One glutamate on a strand of the target sets the character of this site: it lies among other acids, and three basic side chains of the binder reach it. The target is a bacterial OB-fold domain-containing protein from Alphaproteobacteria, and the sequence shown may be a single domain of it. No binder described here has been made or tested; the structures and the binding effects alike are computed predictions.

Target sequence: MLRQTLTPAAIALLLTTGAMAQFTGPSDVAQAQSRQYPPTTVQDIKADPKDEMKATLEGRILRKVADEEYLFSDDTGEIRVEIDDDDFPRQPVSETTRVRLEGEVDTHRYKEVDFDVDRMTILP
Starting binder sequence: NEDEFDEDFDFLMELTHMALEKRKDRLEAELPPGDPELRAAQRRFEAFSVVYAAHGRRKKAWKERRRQ

Predicted structure:
Amino acid sequence: MLRQTLTPAAIALLLTTGAMAQFTGPSDVAQAQSRQYPPTTVQDIKADPKDEMKATLEGRILRKVADEEYLFSDDTGEIRVEIDDDDFPRQPVSETTRVRLEGEVDTHRYKEVDFDVDRMTILP
Amino acid sequence: NEDEFDEDFDFLMELTHMALEKRKDRLEAELPPGDPELRAAQRRFEAFSVVYAAHGRRKKAWKERRRQ
């Protein structure tokens, strides 16, 4: 009975999970990036918007509003986010995909505050 | 280059983008999806949004130069 030892799906799964750089412990790069873009929430941004404030948001892209402009939610509120096409992941992103946005707060005279994204990461 | 950020131009770009979106949204609530007036408003907003995004990229570059 050799079929159980030669399952192609199991081998393929191991190959896809064996990608390099799977270190999940502390990372000096990840720690420095967290200090550069402190975690916050949409609610906290809207309560005291500070132009050019660096931040990290985690949540979902709900819909595309316009060219390079999206609606984002982290369950504390909704905010418009500007994501350059070059910064958008090539993998599919939907309203059920969790994402991390690193960027800065952008305040305006009349418009509601929005968030200018520097980097977008898909979360597991 | 000595091109400085023009706050009045930026305000007009923001106001125009906001006004076109509000018109599009109002017509979407009032008119059926195939209505020619609605489609024209959608096209105007979409076309201006390309220009607005380019303006946004220039503004971001200006902010970066200022920080240096």

That glutamate is the target's Glu52. In the starting model, the binder's Arg66 and Arg67 form salt bridges with it and Lys63 packs against it, all from helix 2. Lys63 also pairs with the target's Asp51 and Asp106, and Lys60 with its Asp118. Earlier in the same helix, the binder's Arg57 pairs with the target's Glu68, and Tyr52 hydrogen-bonds to its Lys111. Helix 1 meets a more mixed surface: the binder's Glu14 hydrogen-bonds to the target's His108, Phe11 packs on its Arg109 and Tyr110, and Glu21 pairs with its Arg80. This binder is the first working design, and a mutant replaces it only if predicted to bind better.

The first mutant combines Glu21Ile on helix 1 with Lys60Arg on helix 2. As far as binding the target goes, the pair is predicted to be strongly detrimental, so the working design stands. There, Glu21 pairs with the target's Arg80 and Lys60 with its Asp118. The mutant's modelled pose is too uncertain to show what replaces these contacts. One likely factor is that isoleucine offers Arg80 no charge, but the two substitutions cannot be judged separately.

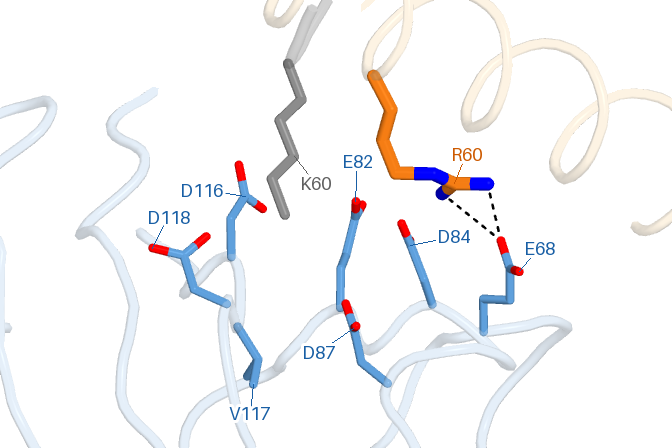
Close-up of Lys60Arg, with the old side chain gray, the new one orange, and the target's residues, among them Asp87 and Asp118, blue. Only one of the repeated predictions is pictured each time, with dashes for its possible hydrogen bonds; only those that persist from model to model count as bonds in the text.

The next mutant carries Arg66Asn, near the end of helix 2. Looking at this substitution, the predicted binding verdict is unfavorable, and the working design is kept. Arg66 pairs with the target's Glu52; Asn66 makes no lasting contact with the target. Nearby, the binder's Lys63 loses its salt bridge with Asp51 and its packing on Glu52, while Arg57 gains packing on Glu68. Asparagine is neutral, which probably leaves Glu52 less well answered.

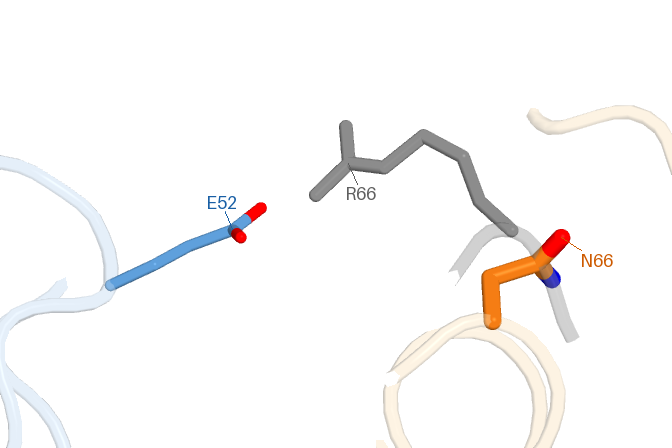
Close-up of Arg66Asn beside the target's Glu52.

Glu21Met and Lys60Pro come together in the following mutant. If the pair is tested, it should come out well behind the working design, according to the prediction, and it is set aside. The contacts at stake are again the salt bridges from Glu21 to the target's Arg80 and from Lys60 to its Asp118. The new pose cannot be trusted in detail. Neither methionine nor proline carries a charge, so both pairings are presumably lost, though their shares in the result remain unknown.

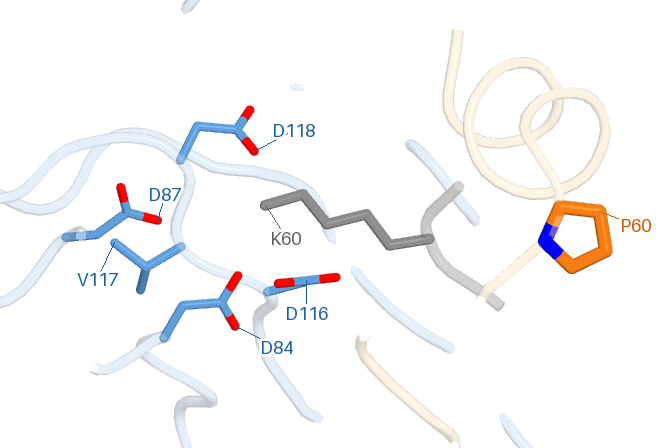
Close-up of Lys60Pro, laid onto the earlier design's pose, near the target's Asp87 and Asp118.

Gly56Asn and Lys63Arg, both on helix 2, are made together. They yield a binder that, compared to the working design, is predicted to grip the target more firmly, and both are carried forward. Gly56 makes no steady contact, whereas Asn56 hydrogen-bonds to the target's Glu82 and packs on it. Arg63 keeps the salt bridges of Lys63 with Asp51 and Asp106 and adds one with Glu52. More polar and charged contact with an acidic surface plausibly helps, but the gain cannot be divided between the two.

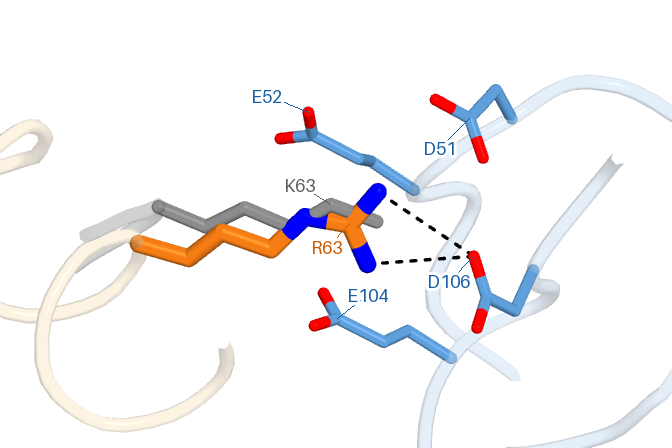
Close-up of Lys63Arg among the target's Asp51, Glu52, Glu104 and Asp106.

Arg66Lys is a milder substitution, exchanging one basic side chain for another. As far as binding the target goes, it is predicted to be detrimental, and Arg66 stays. The salt bridge between Arg66 and the target's Glu52 disappears, and Lys66 finds no steady partner. Since the positive charge is kept, charge alone does not seem to be enough here; the different size and shape of the lysine side chain may matter.

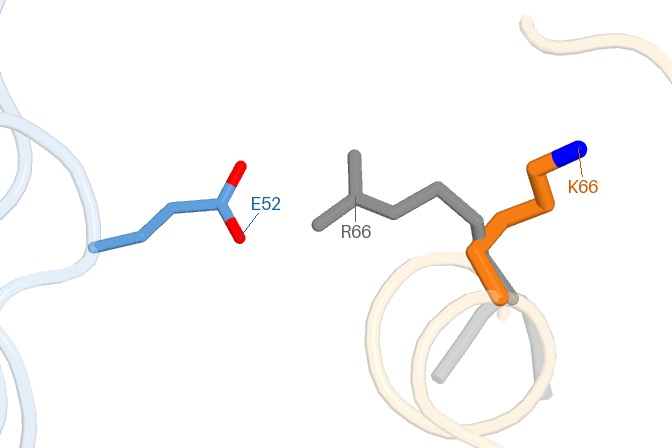
Close-up of Arg66Lys beside the target's Glu52.

Val50Ile, in the first half of helix 2, is paired with Arg66Tyr. Looking at the two together, the predicted binding verdict is strongly unfavorable, and the working design is unchanged. Val50 packs on the target's Asp67, but Ile50 hardly meets it. Tyr66 has no steady contact in place of the salt bridge with Glu52. The loss of a positive charge at position 66 is a likely contributor, although the mutant does not isolate it.

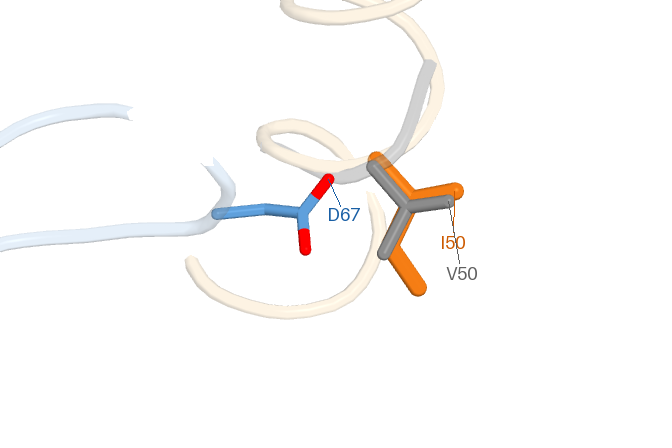
Close-up of Val50Ile beside the target's Asp67.

Glu14Pro on helix 1 joins Arg57Gly on helix 2. If this mutant is tested, it is expected to come out far behind the working design, which therefore remains. Glu14 hydrogen-bonds to the target's His108 and packs on it, while Arg57 forms a salt bridge with Glu68 and packs on both Glu68 and Asp84. The new pose is too doubtful to describe. Both substitutions remove a charged side chain, a plausible but undivided cause.

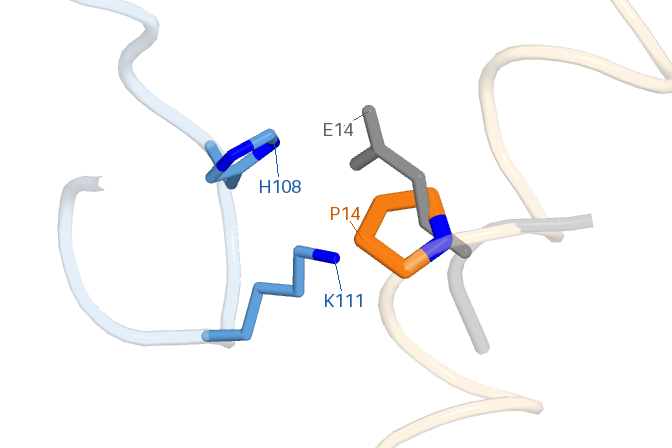
Close-up of Glu14Pro, laid onto the earlier design's pose, near the target's His108 and Lys111.

Position 50 returns in a single substitution, Val50Lys. It yields a binder that, compared to the working design, is predicted to grip the target more firmly, and Lys50 is carried forward. Val50 only packs on the target's Asp67; Lys50 forms a salt bridge with it. A positive charge facing an acid is the natural explanation, and here no second substitution clouds it.

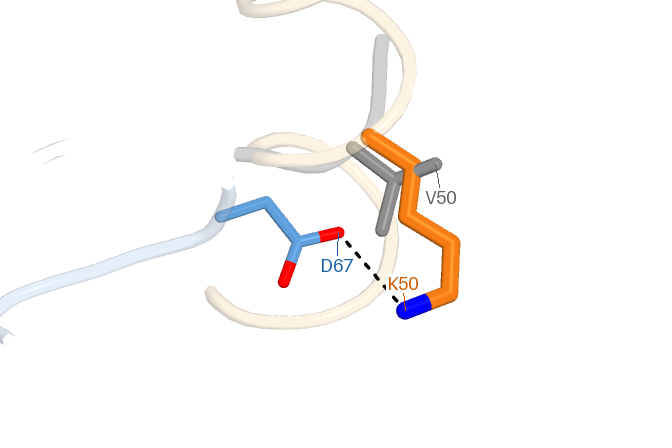
Close-up of Val50Lys beside the target's Asp67.

Glu14Val and Lys50Arg form the next mutant. As far as binding the target goes, the combination is predicted to be detrimental, and neither substitution is kept. Val14 packs on the target's Lys111 but gives up the hydrogen bond and packing that Glu14 has with His108. Arg50 packs on Asp67 without the salt bridge made by Lys50. Valine's lack of a polar group probably counts against it, but the harm cannot be assigned to one position.

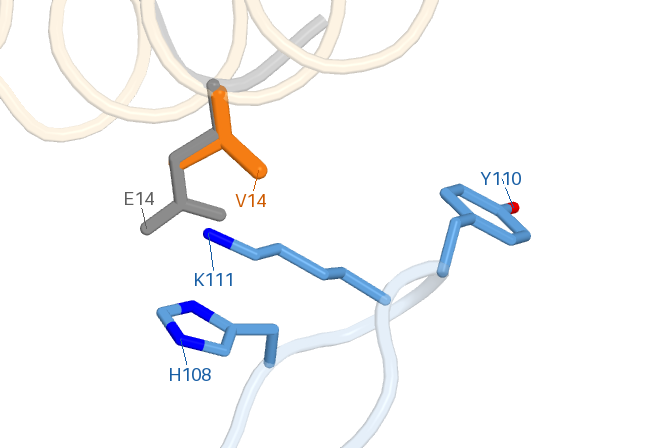
Close-up of Glu14Val near the target's His108, Tyr110 and Lys111.

Tyr52Phe and Arg66Leu both fall on helix 2. Looking at this pair, the predicted binding verdict is strongly unfavorable, so the working design holds. Tyr52 hydrogen-bonds to the target's Lys111, whereas Phe52 has little more than a glancing contact. Leu66 loses the salt bridge with Glu52 and gains no steady contact. Both new side chains are less polar, which fits the lost interactions without showing which matters more.

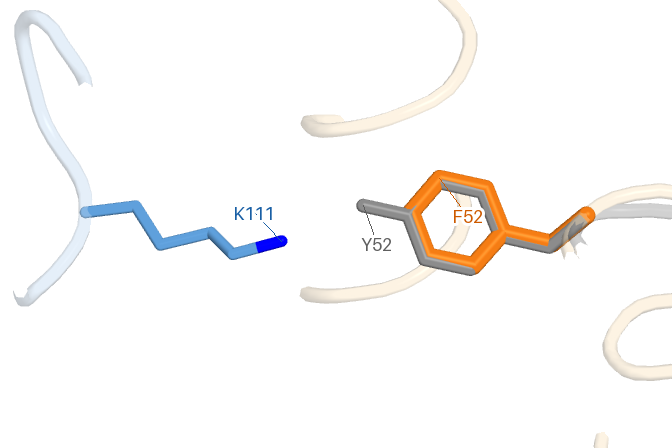
Close-up of Tyr52Phe beside the target's Lys111, with the old binder laid onto the new pose.

Glu14Ile is combined with Arg67Glu, near the very end of helix 2. If tested, this mutant should come out far behind the working design, as predicted, and it goes no further. Glu14 contacts the target's His108; Arg67 pairs with Glu52 and Glu104, despite lying close to the like-charged Lys54. No reliable pose shows the new contacts. Arg67Glu would set a negative charge near two acids, a probable source of repulsion, but Glu14Ile may also contribute.

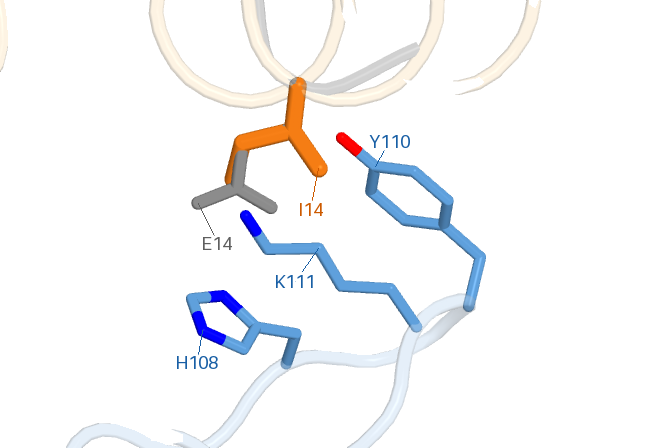
Close-up of Glu14Ile, laid onto the earlier design's pose, near the target's His108, Tyr110 and Lys111.

Lys60Phe and Arg66Tyr place two aromatic side chains on helix 2. They yield a binder that, compared to the working design, is predicted to grip the target much less firmly, and both are dropped. In the working design Lys60 pairs with the target's Asp87 and Asp118 and hydrogen-bonds to the backbone of Val117, while Arg66 pairs with Glu52. The mutant's pose is uncertain. Two positive charges are removed opposite acids, a likely but shared cause.

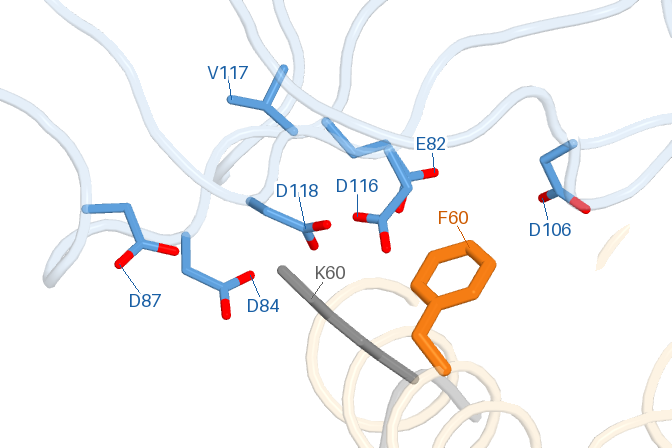
Close-up of Lys60Phe near the target's Asp87, Val117 and Asp118.

Glu14Ile is now made alone. As far as binding the target goes, it is predicted to be strongly detrimental, and Glu14 is retained. Ile14 packs on the target's His108 and Lys111 but cannot keep the hydrogen bond to His108. Elsewhere, the binder's His17 gains a hydrogen bond to Glu69, which does not rescue the prediction. The missing polar group is the likeliest reason, and this substitution is evidently harmful without any partner.

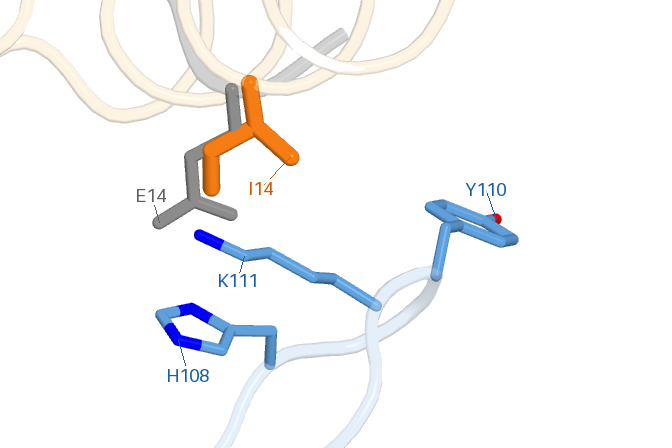
Close-up of Glu14Ile near the target's His108, Tyr110 and Lys111.

Lys50Leu tests a hydrophobic side chain at position 50. Looking at this substitution, the predicted binding verdict is unfavorable, and Lys50 remains. Leu50 still packs on the target's Asp67, but the salt bridge is gone. An uncharged side chain probably suits this acid less well than lysine does.

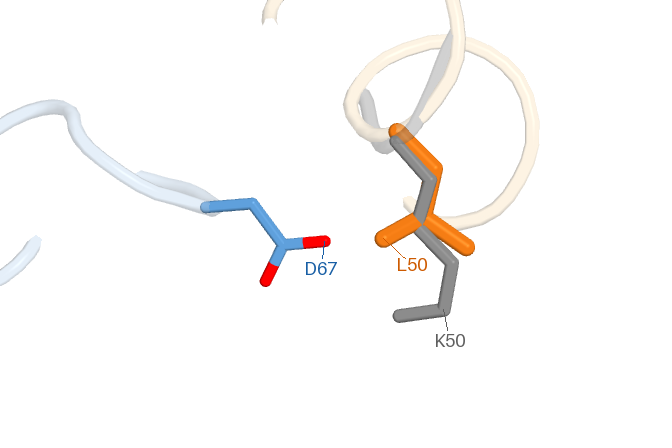
Close-up of Lys50Leu beside the target's Asp67.

Glu21Asp on helix 1 is joined by Ala53Asn on helix 2. If the pair is tested, it is expected to come out far behind the working design, which stays as it is. Asp21 keeps the salt bridge with the target's Arg80, and Asn53 exchanges packing on Asp67 and Glu68 for hydrogen bonds to Asp67, including its backbone. These local contacts do not explain the drop. Lost salt bridges from the binder's Lys59 to Asp106 and from Lys60 to Asp87 may do so in part.

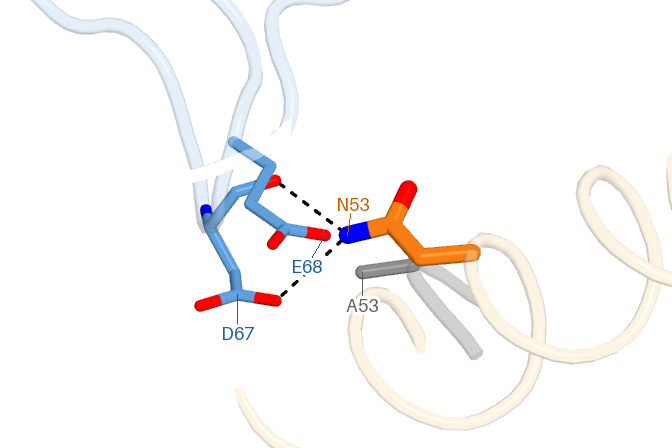
Close-up of Ala53Asn near the target's Asp67 and Glu68.

Asn56Tyr changes a single residue in the middle of helix 2. It yields a binder that, compared to the working design, is predicted to grip the target much less firmly, and Asn56 is kept. Tyr56 loses the hydrogen bond to the target's Glu82, though it still packs there, packs on Asp116 and hydrogen-bonds to Asp106. Lys60 also packs on Asp116. The contacts alone do not account for so large a loss; tyrosine's bulk may be a poor fit.

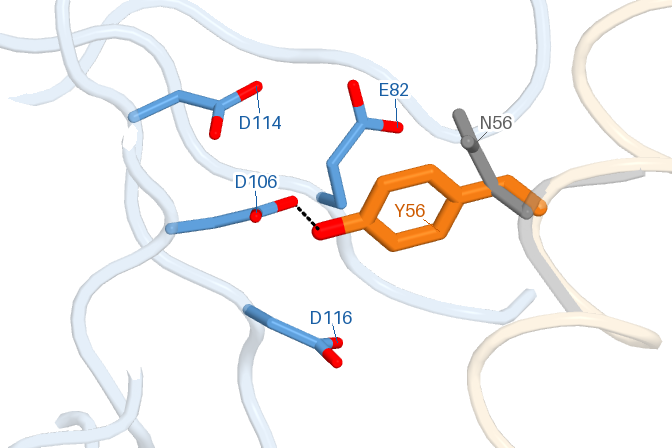
Close-up of Asn56Tyr near the target's Glu82, Asp106 and Asp116.

Phe11Asp and Glu14Asp, both on helix 1, are made together. As far as binding the target goes, the pair is predicted to be beneficial, and both substitutions are carried forward. Phe11 packs on the target's Tyr110; Asp11 packs on Arg109 and Tyr110 and pairs with Arg109. Asp14 preserves the hydrogen bond to His108 and also packs on Lys111. The binder's Asp8 gains a salt bridge with Arg109, and His17 a hydrogen bond to Glu69. Added negative charge near Arg109 is a reasonable explanation, but the separate contributions are unknown.

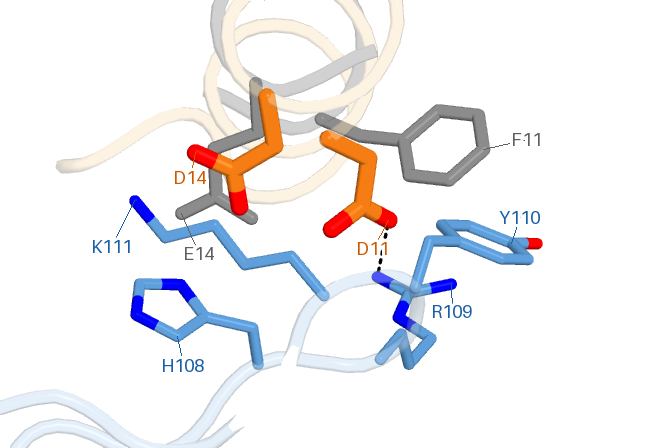
Close-up of Phe11Asp and Glu14Asp near the target's His108, Arg109, Tyr110 and Lys111.

Ala53His and Arg63Tyr alter two positions on helix 2. Looking at the two together, the predicted binding verdict is strongly unfavorable, and neither is adopted. His53 hydrogen-bonds to the target's Glu68 and Asp84, but Tyr63 retains only packing on Glu52, losing the salt bridges of Arg63 with Asp51, Glu52, Glu104 and Asp106. The binder's Arg66 and Arg67 also lose pairings, with Glu52 and Glu104 respectively. Removing a positive charge amid four acids is the likeliest cause, though His53 is not cleared.

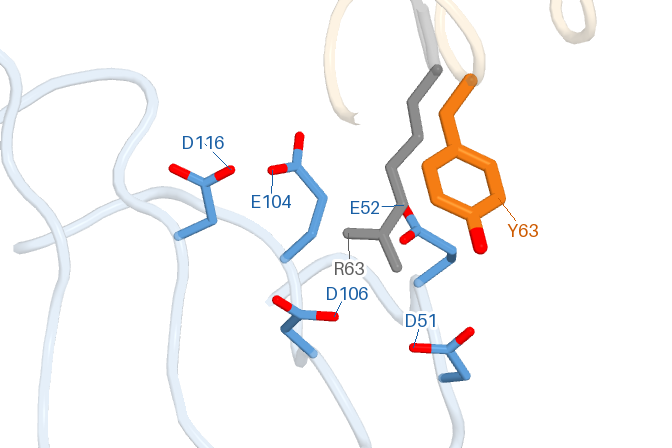
Close-up of Arg63Tyr among the target's Asp51, Glu52, Glu104 and Asp106.

The best design overall is therefore the working design carrying Phe11Asp, Glu14Asp, Val50Lys, Gly56Asn and Lys63Arg. It is predicted to bind far better than the starting binder.

Final binder sequence: NEDEFDEDFDDLMDLTHMALEKRKDRLEAELPPGDPELRAAQRRFEAFSKVYAAHNRRKKAWRERRRQ

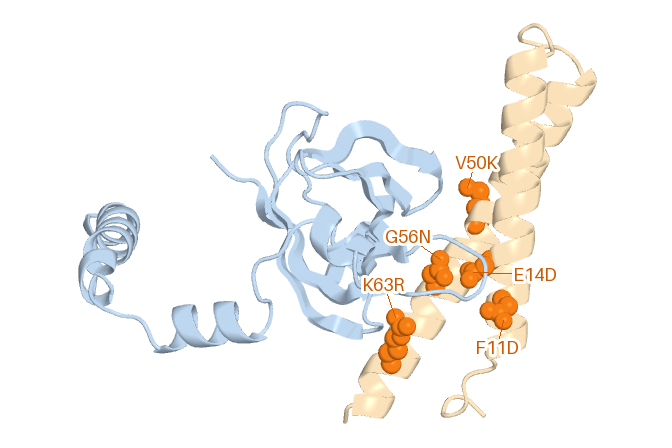
The whole final complex, with the target pale blue, the binder pale orange and the side chains that differ from the start shown as orange spheres.

What this target wants, as far as the predictions show, is a binder whose charges mirror its own. Along helix 2 they favor basic side chains facing the target's acids. Arginine is the clear choice at position 66, where asparagine and even lysine do worse alone. Lysine at 50 is better supported than valine or leucine. Arginine at 63 and asparagine at 56 arrive together, so their separate merits are open, but tyrosine at 56 is harmful by itself. Lys60, Arg57 and Arg67 are best kept, with less certainty, because their replacements are tried only in pairs. The same caution covers Tyr52 and the small Ala53.

On helix 1 the predictions favor acidic side chains near the target's His108, Arg109 and Arg80. Position 14 needs a polar, acidic group, since isoleucine alone is strongly unfavorable; aspartate there and at 11 is supported only as a pair. Glu21 is worth keeping, though no trial isolates it. The main things to avoid are uncharged side chains where a salt bridge already exists, and the assumption that any side chain of the right charge will do.